A nanobody against a DUF1311 domain-containing protein

The surface this nanobody covers is almost entirely helical, with charged and polar side chains interspersed among nonpolar ones. It belongs to our target, a DUF1311 domain-containing protein from Alphaproteobacteria. All structures and binding effects here are predictions from a model, and none is an experimental result.

The target sequence is: MTRYLTLALACTLLGSVSVQGADCGEPPMAQPNVPEGSVANADQIRDARDAVLAYSQSVDKYLTCMDQRASKLMPYLTKDQQARWDEDLTAVHERRRDLQIKMNEAIRSYRRSRQS

The starting nanobody is: EVQLVESGGGVVQPGGSLRLSCAASGFPVVNTPMYWYRQAAGIERELIASIKTIIGIKYVDSVKGRFTISRDNSENTMYLQMNSLRAEDTGLYYCASDKLALGPDVRDLLYWGQGTLVTVSS

Predicted complex (target, then binder):
Amino acid sequence: MTRYLTLALACTLLGSVSVQGADCGEPPMAQPNVPEGSVANADQIRDARDAVLAYSQSVDKYLTCMDQRASKLMPYLTKDQQARWDEDLTAVHERRRDLQIKMNEAIRSYRRSRQS
Amino acid sequence: EVQLVESGGGVVQPGGSLRLSCAASGFPVVNTPMYWYRQAAGIERELIASIKTIIGIKYVDSVKGRFTISRDNSENTMYLQMNSLRAEDTGLYYCASDKLALGPDVRDLLYWGQGTLVTVSS
């Protein structure tokens, strides 16, 4: 009987965790498109580079805010909550890093196609 | 320009302590995942500690409880406090950071420091 009551309380807590309550806003979600560098023109490469830079800056702002928030809340989090928080923030950073790697590969491919 | 400069290495007896520093320039350490690696003679460089957020601190099992990674945002510096040092901790210690720069010359995944030598001997 007590196990079912505990599950009900957990469901209530999940319903109260909303994006509206976060001081840091939502994690950056919409990634810019990175063109295939070997067939892109200069405008496409420049526009993609600028968009990736803007995305990266939005991630910096988000992660800085979330790091400050984590320092305040960490003593009150369970081990599972800490692990979830770490996974979520790591995923945000990894998505940004993978996008930058992809953009750098596109820039290199573009430069090679122009040298021929 | 990104630079990482390690310091604090030296010779210490088993059971001793050292504190390594990694002074960073060209980026704020608070926003960038950073790492400590070590390399013993004849062995590949191994990751031993990382800091991504205050919650995202991880260690390999061989150093857990003995080493503590931290950062000081006002000095833009990452630290590795090494306690209870053992002979197998001897090696060249590198700090590293994720590359967060765009450019055709950015090929490696990490920026690296030059390393600082730690020798644990009796």

Residues are numbered sequentially along each chain, without an antibody numbering scheme. Each trial makes one substitution in the binder and is compared with the template, meaning the best design so far.

We begin in CDR2 with threonine 53 to serine, and predicted affinity is much higher. Threonine rests against the target's Leu89, whereas serine, a methyl group smaller, only grazes Leu89 and Asp67. Target Asp67 gains a hydrogen bond from the binder's framework Asn73 and loses a backbone hydrogen bond with binder Ile54. Removing the methyl may relieve crowding, though the contacts hardly explain so large an effect. Ser53 goes into the template.

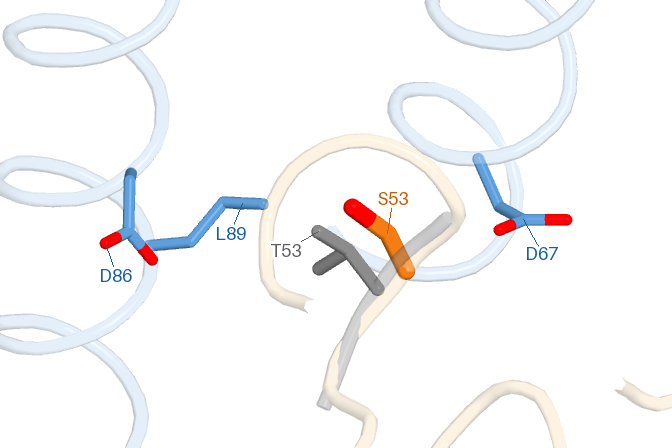
Threonine 53 (gray, the old side chain) to serine (orange, the new one), with target Asp67, Asp86 and Leu89 in blue. Here and below, any dashes link polar atoms that lie close in one sampled model; some don't hold up in repeat predictions, and the text doesn't count them.

Two residues along, isoleucine 55 to phenylalanine is predicted to weaken binding. Isoleucine sits among the target's Ala70, Met74, Gln82, Trp85 and Asp86. The ring keeps most of these neighbors and reaches Leu77, but loses Asp86. A patch lined with methionine and tryptophan suits a nonpolar residue, so the difficulty is probably the ring's size or flat shape.

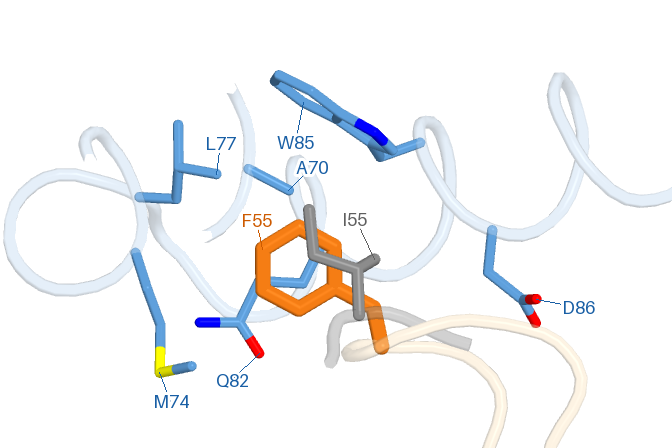
Isoleucine 55 to phenylalanine, among target Ala70, Met74, Leu77, Gln82, Trp85 and Asp86.

With isoleucine 55 to tyrosine, predicted affinity is much lower. Tyrosine also trades target Asp86 for Leu77, and contacts disappear between binder Lys52 and target His93 and between binder Ile54 and target Ala70. The ring may displace its loop, with the hydroxyl adding the cost of a polar group in greasy surroundings. The template keeps isoleucine.

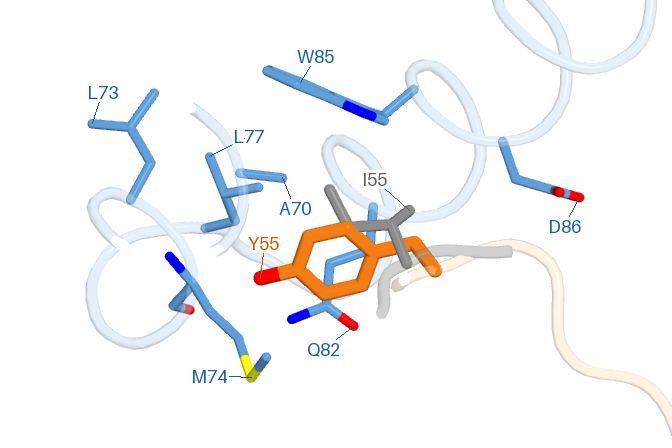
Isoleucine 55 to tyrosine, with target residues including Met74, Leu77, Gln82 and Trp85.

Over in CDR3, glycine 103 to methionine gives a variant that is predicted to bind more weakly. Both residues make a backbone hydrogen bond with target Asn104, and the new side chain adds no contact. Around it, some contacts form, but binder Ala101 and Val106 lose backbone hydrogen bonds with target Asn104 and Arg108, respectively. Glycine, which stays, may allow a loop shape that methionine strains.

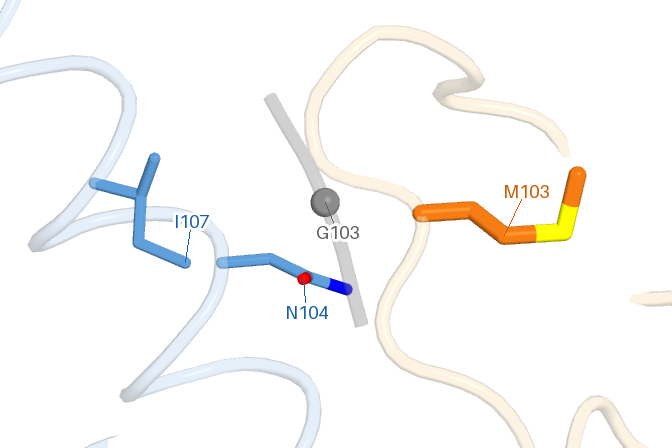
Glycine 103 to methionine, beside target Asn104 and Ile107.

In the same loop, lysine 99 to asparagine is predicted to strengthen binding. Lysine has a backbone hydrogen bond with target Gln100. Asparagine keeps it and adds one with target Arg97, which also gains contacts with binder Asp98 and Leu109. Plausibly, removing a long, positive side chain lets the loop settle closer to that arginine. Asn99 is carried forward.

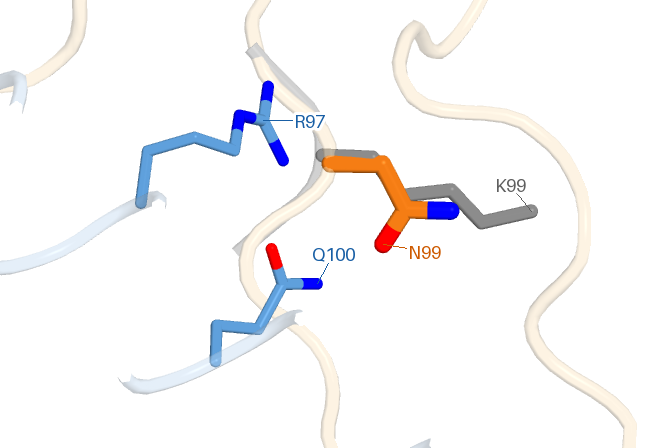
Lysine 99 to asparagine, with target Arg97 and Gln100.

Next comes leucine 102 to serine, and predicted affinity is lower. This CDR3 leucine nestles against the target's Val52, Leu53, Gln100 and Met103. Serine offers only a hydrogen bond to Gln100, and binder Asn99 loses its backbone hydrogen bonds to the target. The polar contact seems a poor exchange for covering a mostly hydrophobic patch, and we keep leucine.

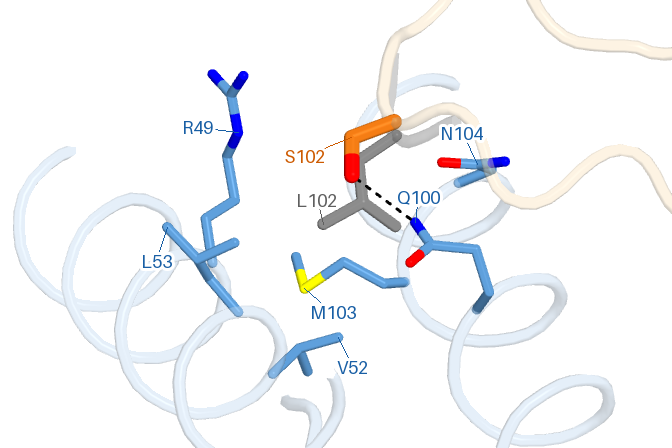
Leucine 102 to serine, with target residues including Val52, Leu53, Gln100 and Met103.

Back in CDR2, serine 53 to arginine is predicted to weaken binding. Arginine leans on target Leu89, which serine only brushes. Nearby contacts rearrange: binder Ile54 gains a backbone hydrogen bond with target Asp86, while binder Lys52 loses touch with target His93. The nearby target aspartates might seem to invite a positive charge, but the bulk probably shifts the loop. Serine stays.

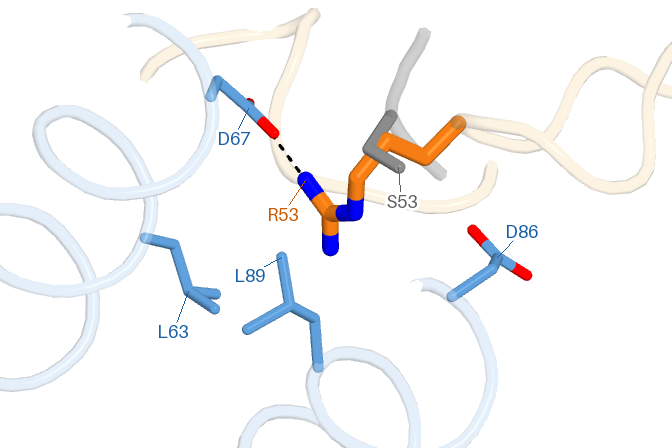
Serine 53 to arginine, near target Leu63, Asp67, Asp86 and Leu89.

Changing alanine 101 to glycine leaves predicted affinity about the same. Either residue at this CDR3 position makes backbone hydrogen bonds with target Gln100 and Asn104. The alanine methyl appears to contribute little, and the template is unchanged.

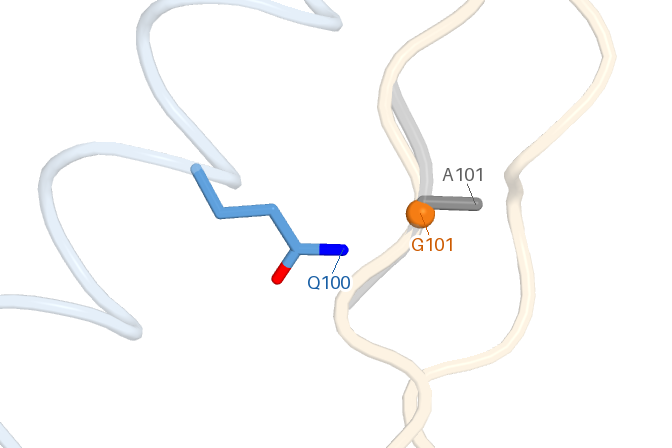
Alanine 101 to glycine, next to target Gln100.

In CDR1, asparagine 31 to threonine gives a design that is predicted to bind more tightly. Both residues touch target Asp60 and Leu63 and make a backbone hydrogen bond with Arg96, but threonine hydrogen-bonds to Asp60 where asparagine bonds to Thr64. Elsewhere, binder Lys52 gains a backbone hydrogen bond with target His93, and binder Ile55 loses contact with target Ala70. A hydroxyl is a good partner for a carboxylate, which may explain the gain. Thr31 joins the template.

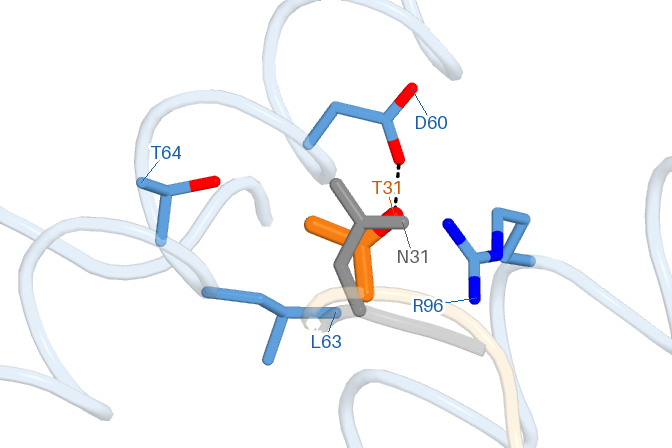
Asparagine 31 to threonine, with target Asp60, Leu63, Thr64 and Arg96.

Now take isoleucine 55 to tryptophan, for which predicted affinity is lower. Like the other rings, it reaches target Leu77 and gives up Asp86. The neighboring binder Ile54 also loses its hold on target Asp67 and Ala70. The aromatics together suggest that a compact, branched side chain fits best, although size alone cannot rank them, since tyrosine carries the larger penalty. Isoleucine remains.

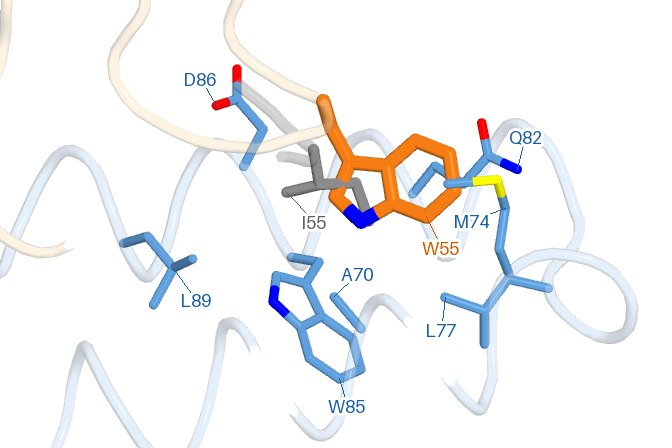
Isoleucine 55 to tryptophan, with target residues including Met74, Leu77, Gln82, Trp85 and Asp86.

The substitution of alanine 101 to glutamate makes no appreciable difference to predicted binding. The backbone hydrogen bonds with target Gln100 and Asn104 persist, and the carboxylate finds no partner. As with glycine, the position seems to work through its main chain. We stay with alanine.

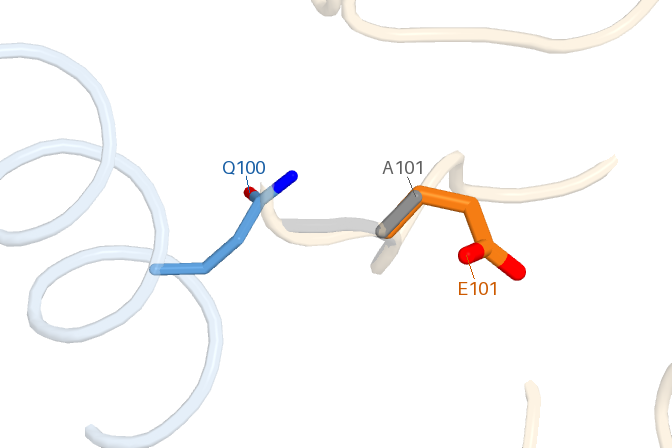
Alanine 101 to glutamate, next to target Gln100.

Near the start of CDR3, aspartate 98 to glutamate leaves predicted affinity essentially level. Aspartate lies against target Arg97 and forms a salt bridge with it, while the longer glutamate keeps the contact without the bridge. That suggests this particular bridge is dispensable, at least while the negative charge remains. The template retains aspartate.

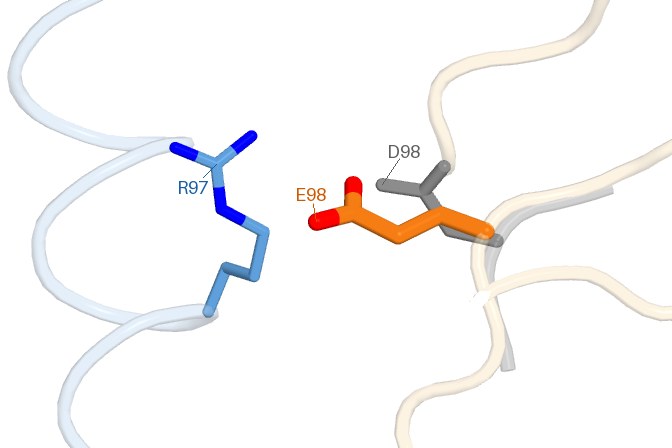
Aspartate 98 to glutamate, beside target Arg97.

With isoleucine 54 to valine in CDR2, the nanobody is predicted to bind about as tightly as before. Valine preserves the backbone hydrogen bond with target Asp67 and the contact with Ala70, but no longer reaches Ser71 or Met74. Those outer contacts apparently add little. Valine is not carried forward.

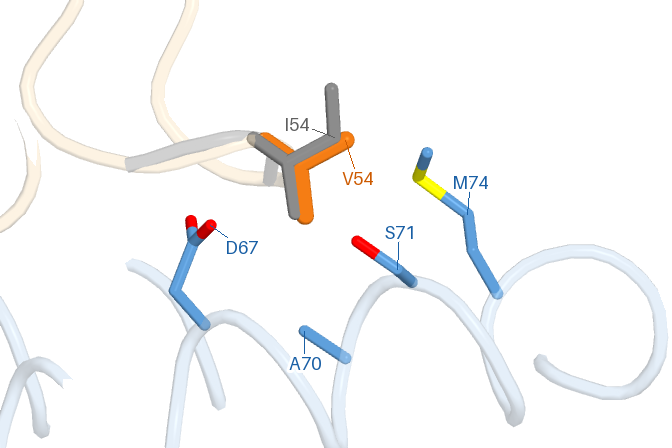
Isoleucine 54 to valine, with target Asp67, Ala70, Ser71 and Met74.

In CDR3 again, asparagine 99 to tyrosine is predicted to weaken binding. Asparagine's backbone hydrogen bonds with target Arg97 and Gln100 give way to a glancing contact with Arg97. Binder Asp98 also swaps its salt bridge to that arginine for a backbone hydrogen bond. The ring may hold the main chain away from the helix, and asparagine keeps its place.

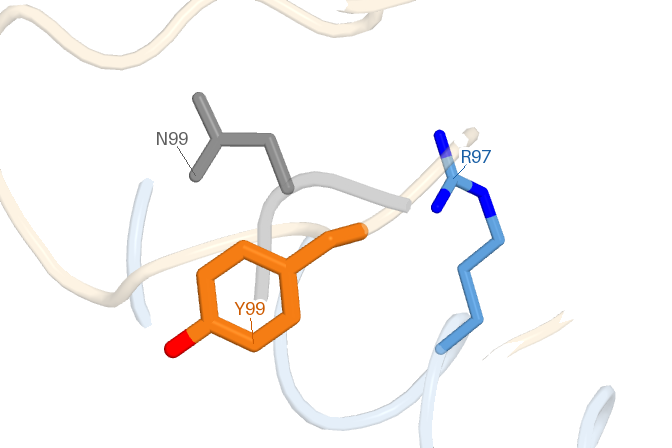
Asparagine 99 to tyrosine, beside target Arg97.

For serine 53 to isoleucine, predicted affinity is lower. Isoleucine presses against target Leu89 and His93, but binder Lys52 loses its contacts with His93, and the backbone hydrogen bond of binder Ile54 moves from target Asp67 to Asp86. Threonine, arginine and isoleucine all touch Leu89 more than serine does and all fare worse, which points to limited room. The template keeps serine.

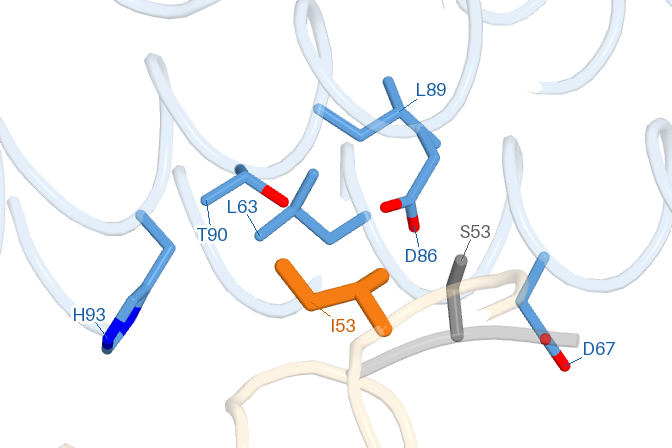
Serine 53 to isoleucine, with target residues including Asp67, Asp86, Leu89 and His93.

In CDR1, proline 33 to asparagine has little effect on predicted affinity. Asparagine keeps proline's contact with target His93 and adds a hydrogen bond to it. Binder Lys52 gains a salt bridge with target Asp86, but binder Thr31 loses its hydrogen bond to target Asp60 and its contact with Leu63. The gains and losses may cancel, and proline stays.

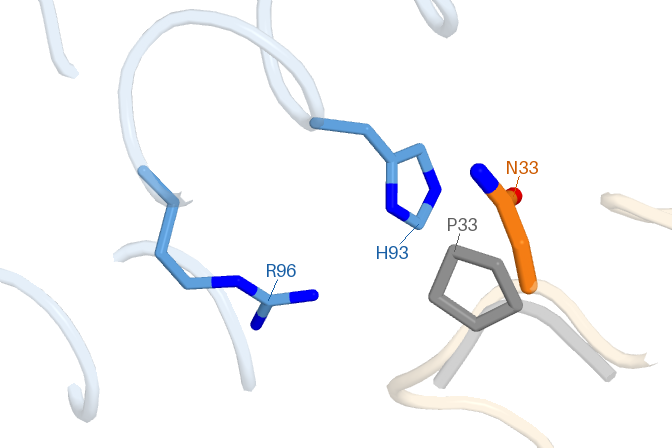
Proline 33 to asparagine, with target His93 and Arg96.

The best design of the series therefore combines asparagine 31 to threonine, threonine 53 to serine and lysine 99 to asparagine. Its predicted affinity is much higher than that of the starting nanobody, and its interface is modelled with confidence.

Its sequence is: EVQLVESGGGVVQPGGSLRLSCAASGFPVVTTPMYWYRQAAGIERELIASIKSIIGIKYVDSVKGRFTISRDNSENTMYLQMNSLRAEDTGLYYCASDNLALGPDVRDLLYWGQGTLVTVSS

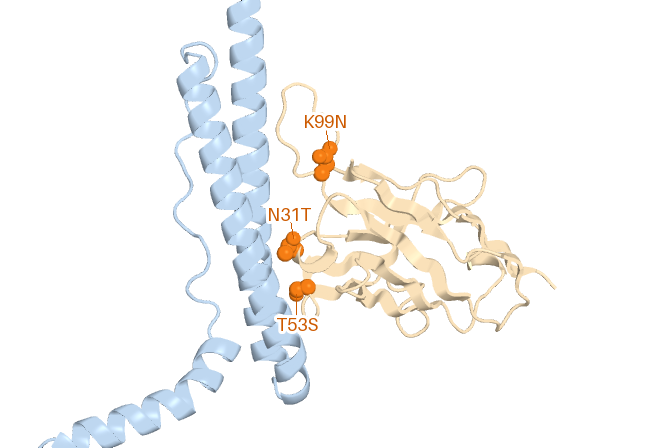
The whole final complex, with the target in pale blue, the binder in pale orange and the side chains that differ from the start as orange spheres.

So what does this target want from a binder? The predictions favor aliphatic side chains on two patches: binder Ile55 against target Met74 and Trp85, and binder Leu102 against target Val52, Leu53 and Met103. Alongside these they favor small or modest polar residues, above all serine at binder position 53, then threonine at 31 to bond with target Asp60 and neutral asparagine at 99 beside target Arg97. Much of CDR3 holds on through backbone hydrogen bonds, with glycine preferred over methionine at 103.

Binder positions 33, 54, 98 and 101 tolerate the substitutions tried. The predictions argue against aromatic rings at 55, side chains larger than serine at 53, lysine or tyrosine at 99, and a small polar residue at 102. On this surface, they favor side chains that fit the available room while leaving the loops' backbone contacts intact.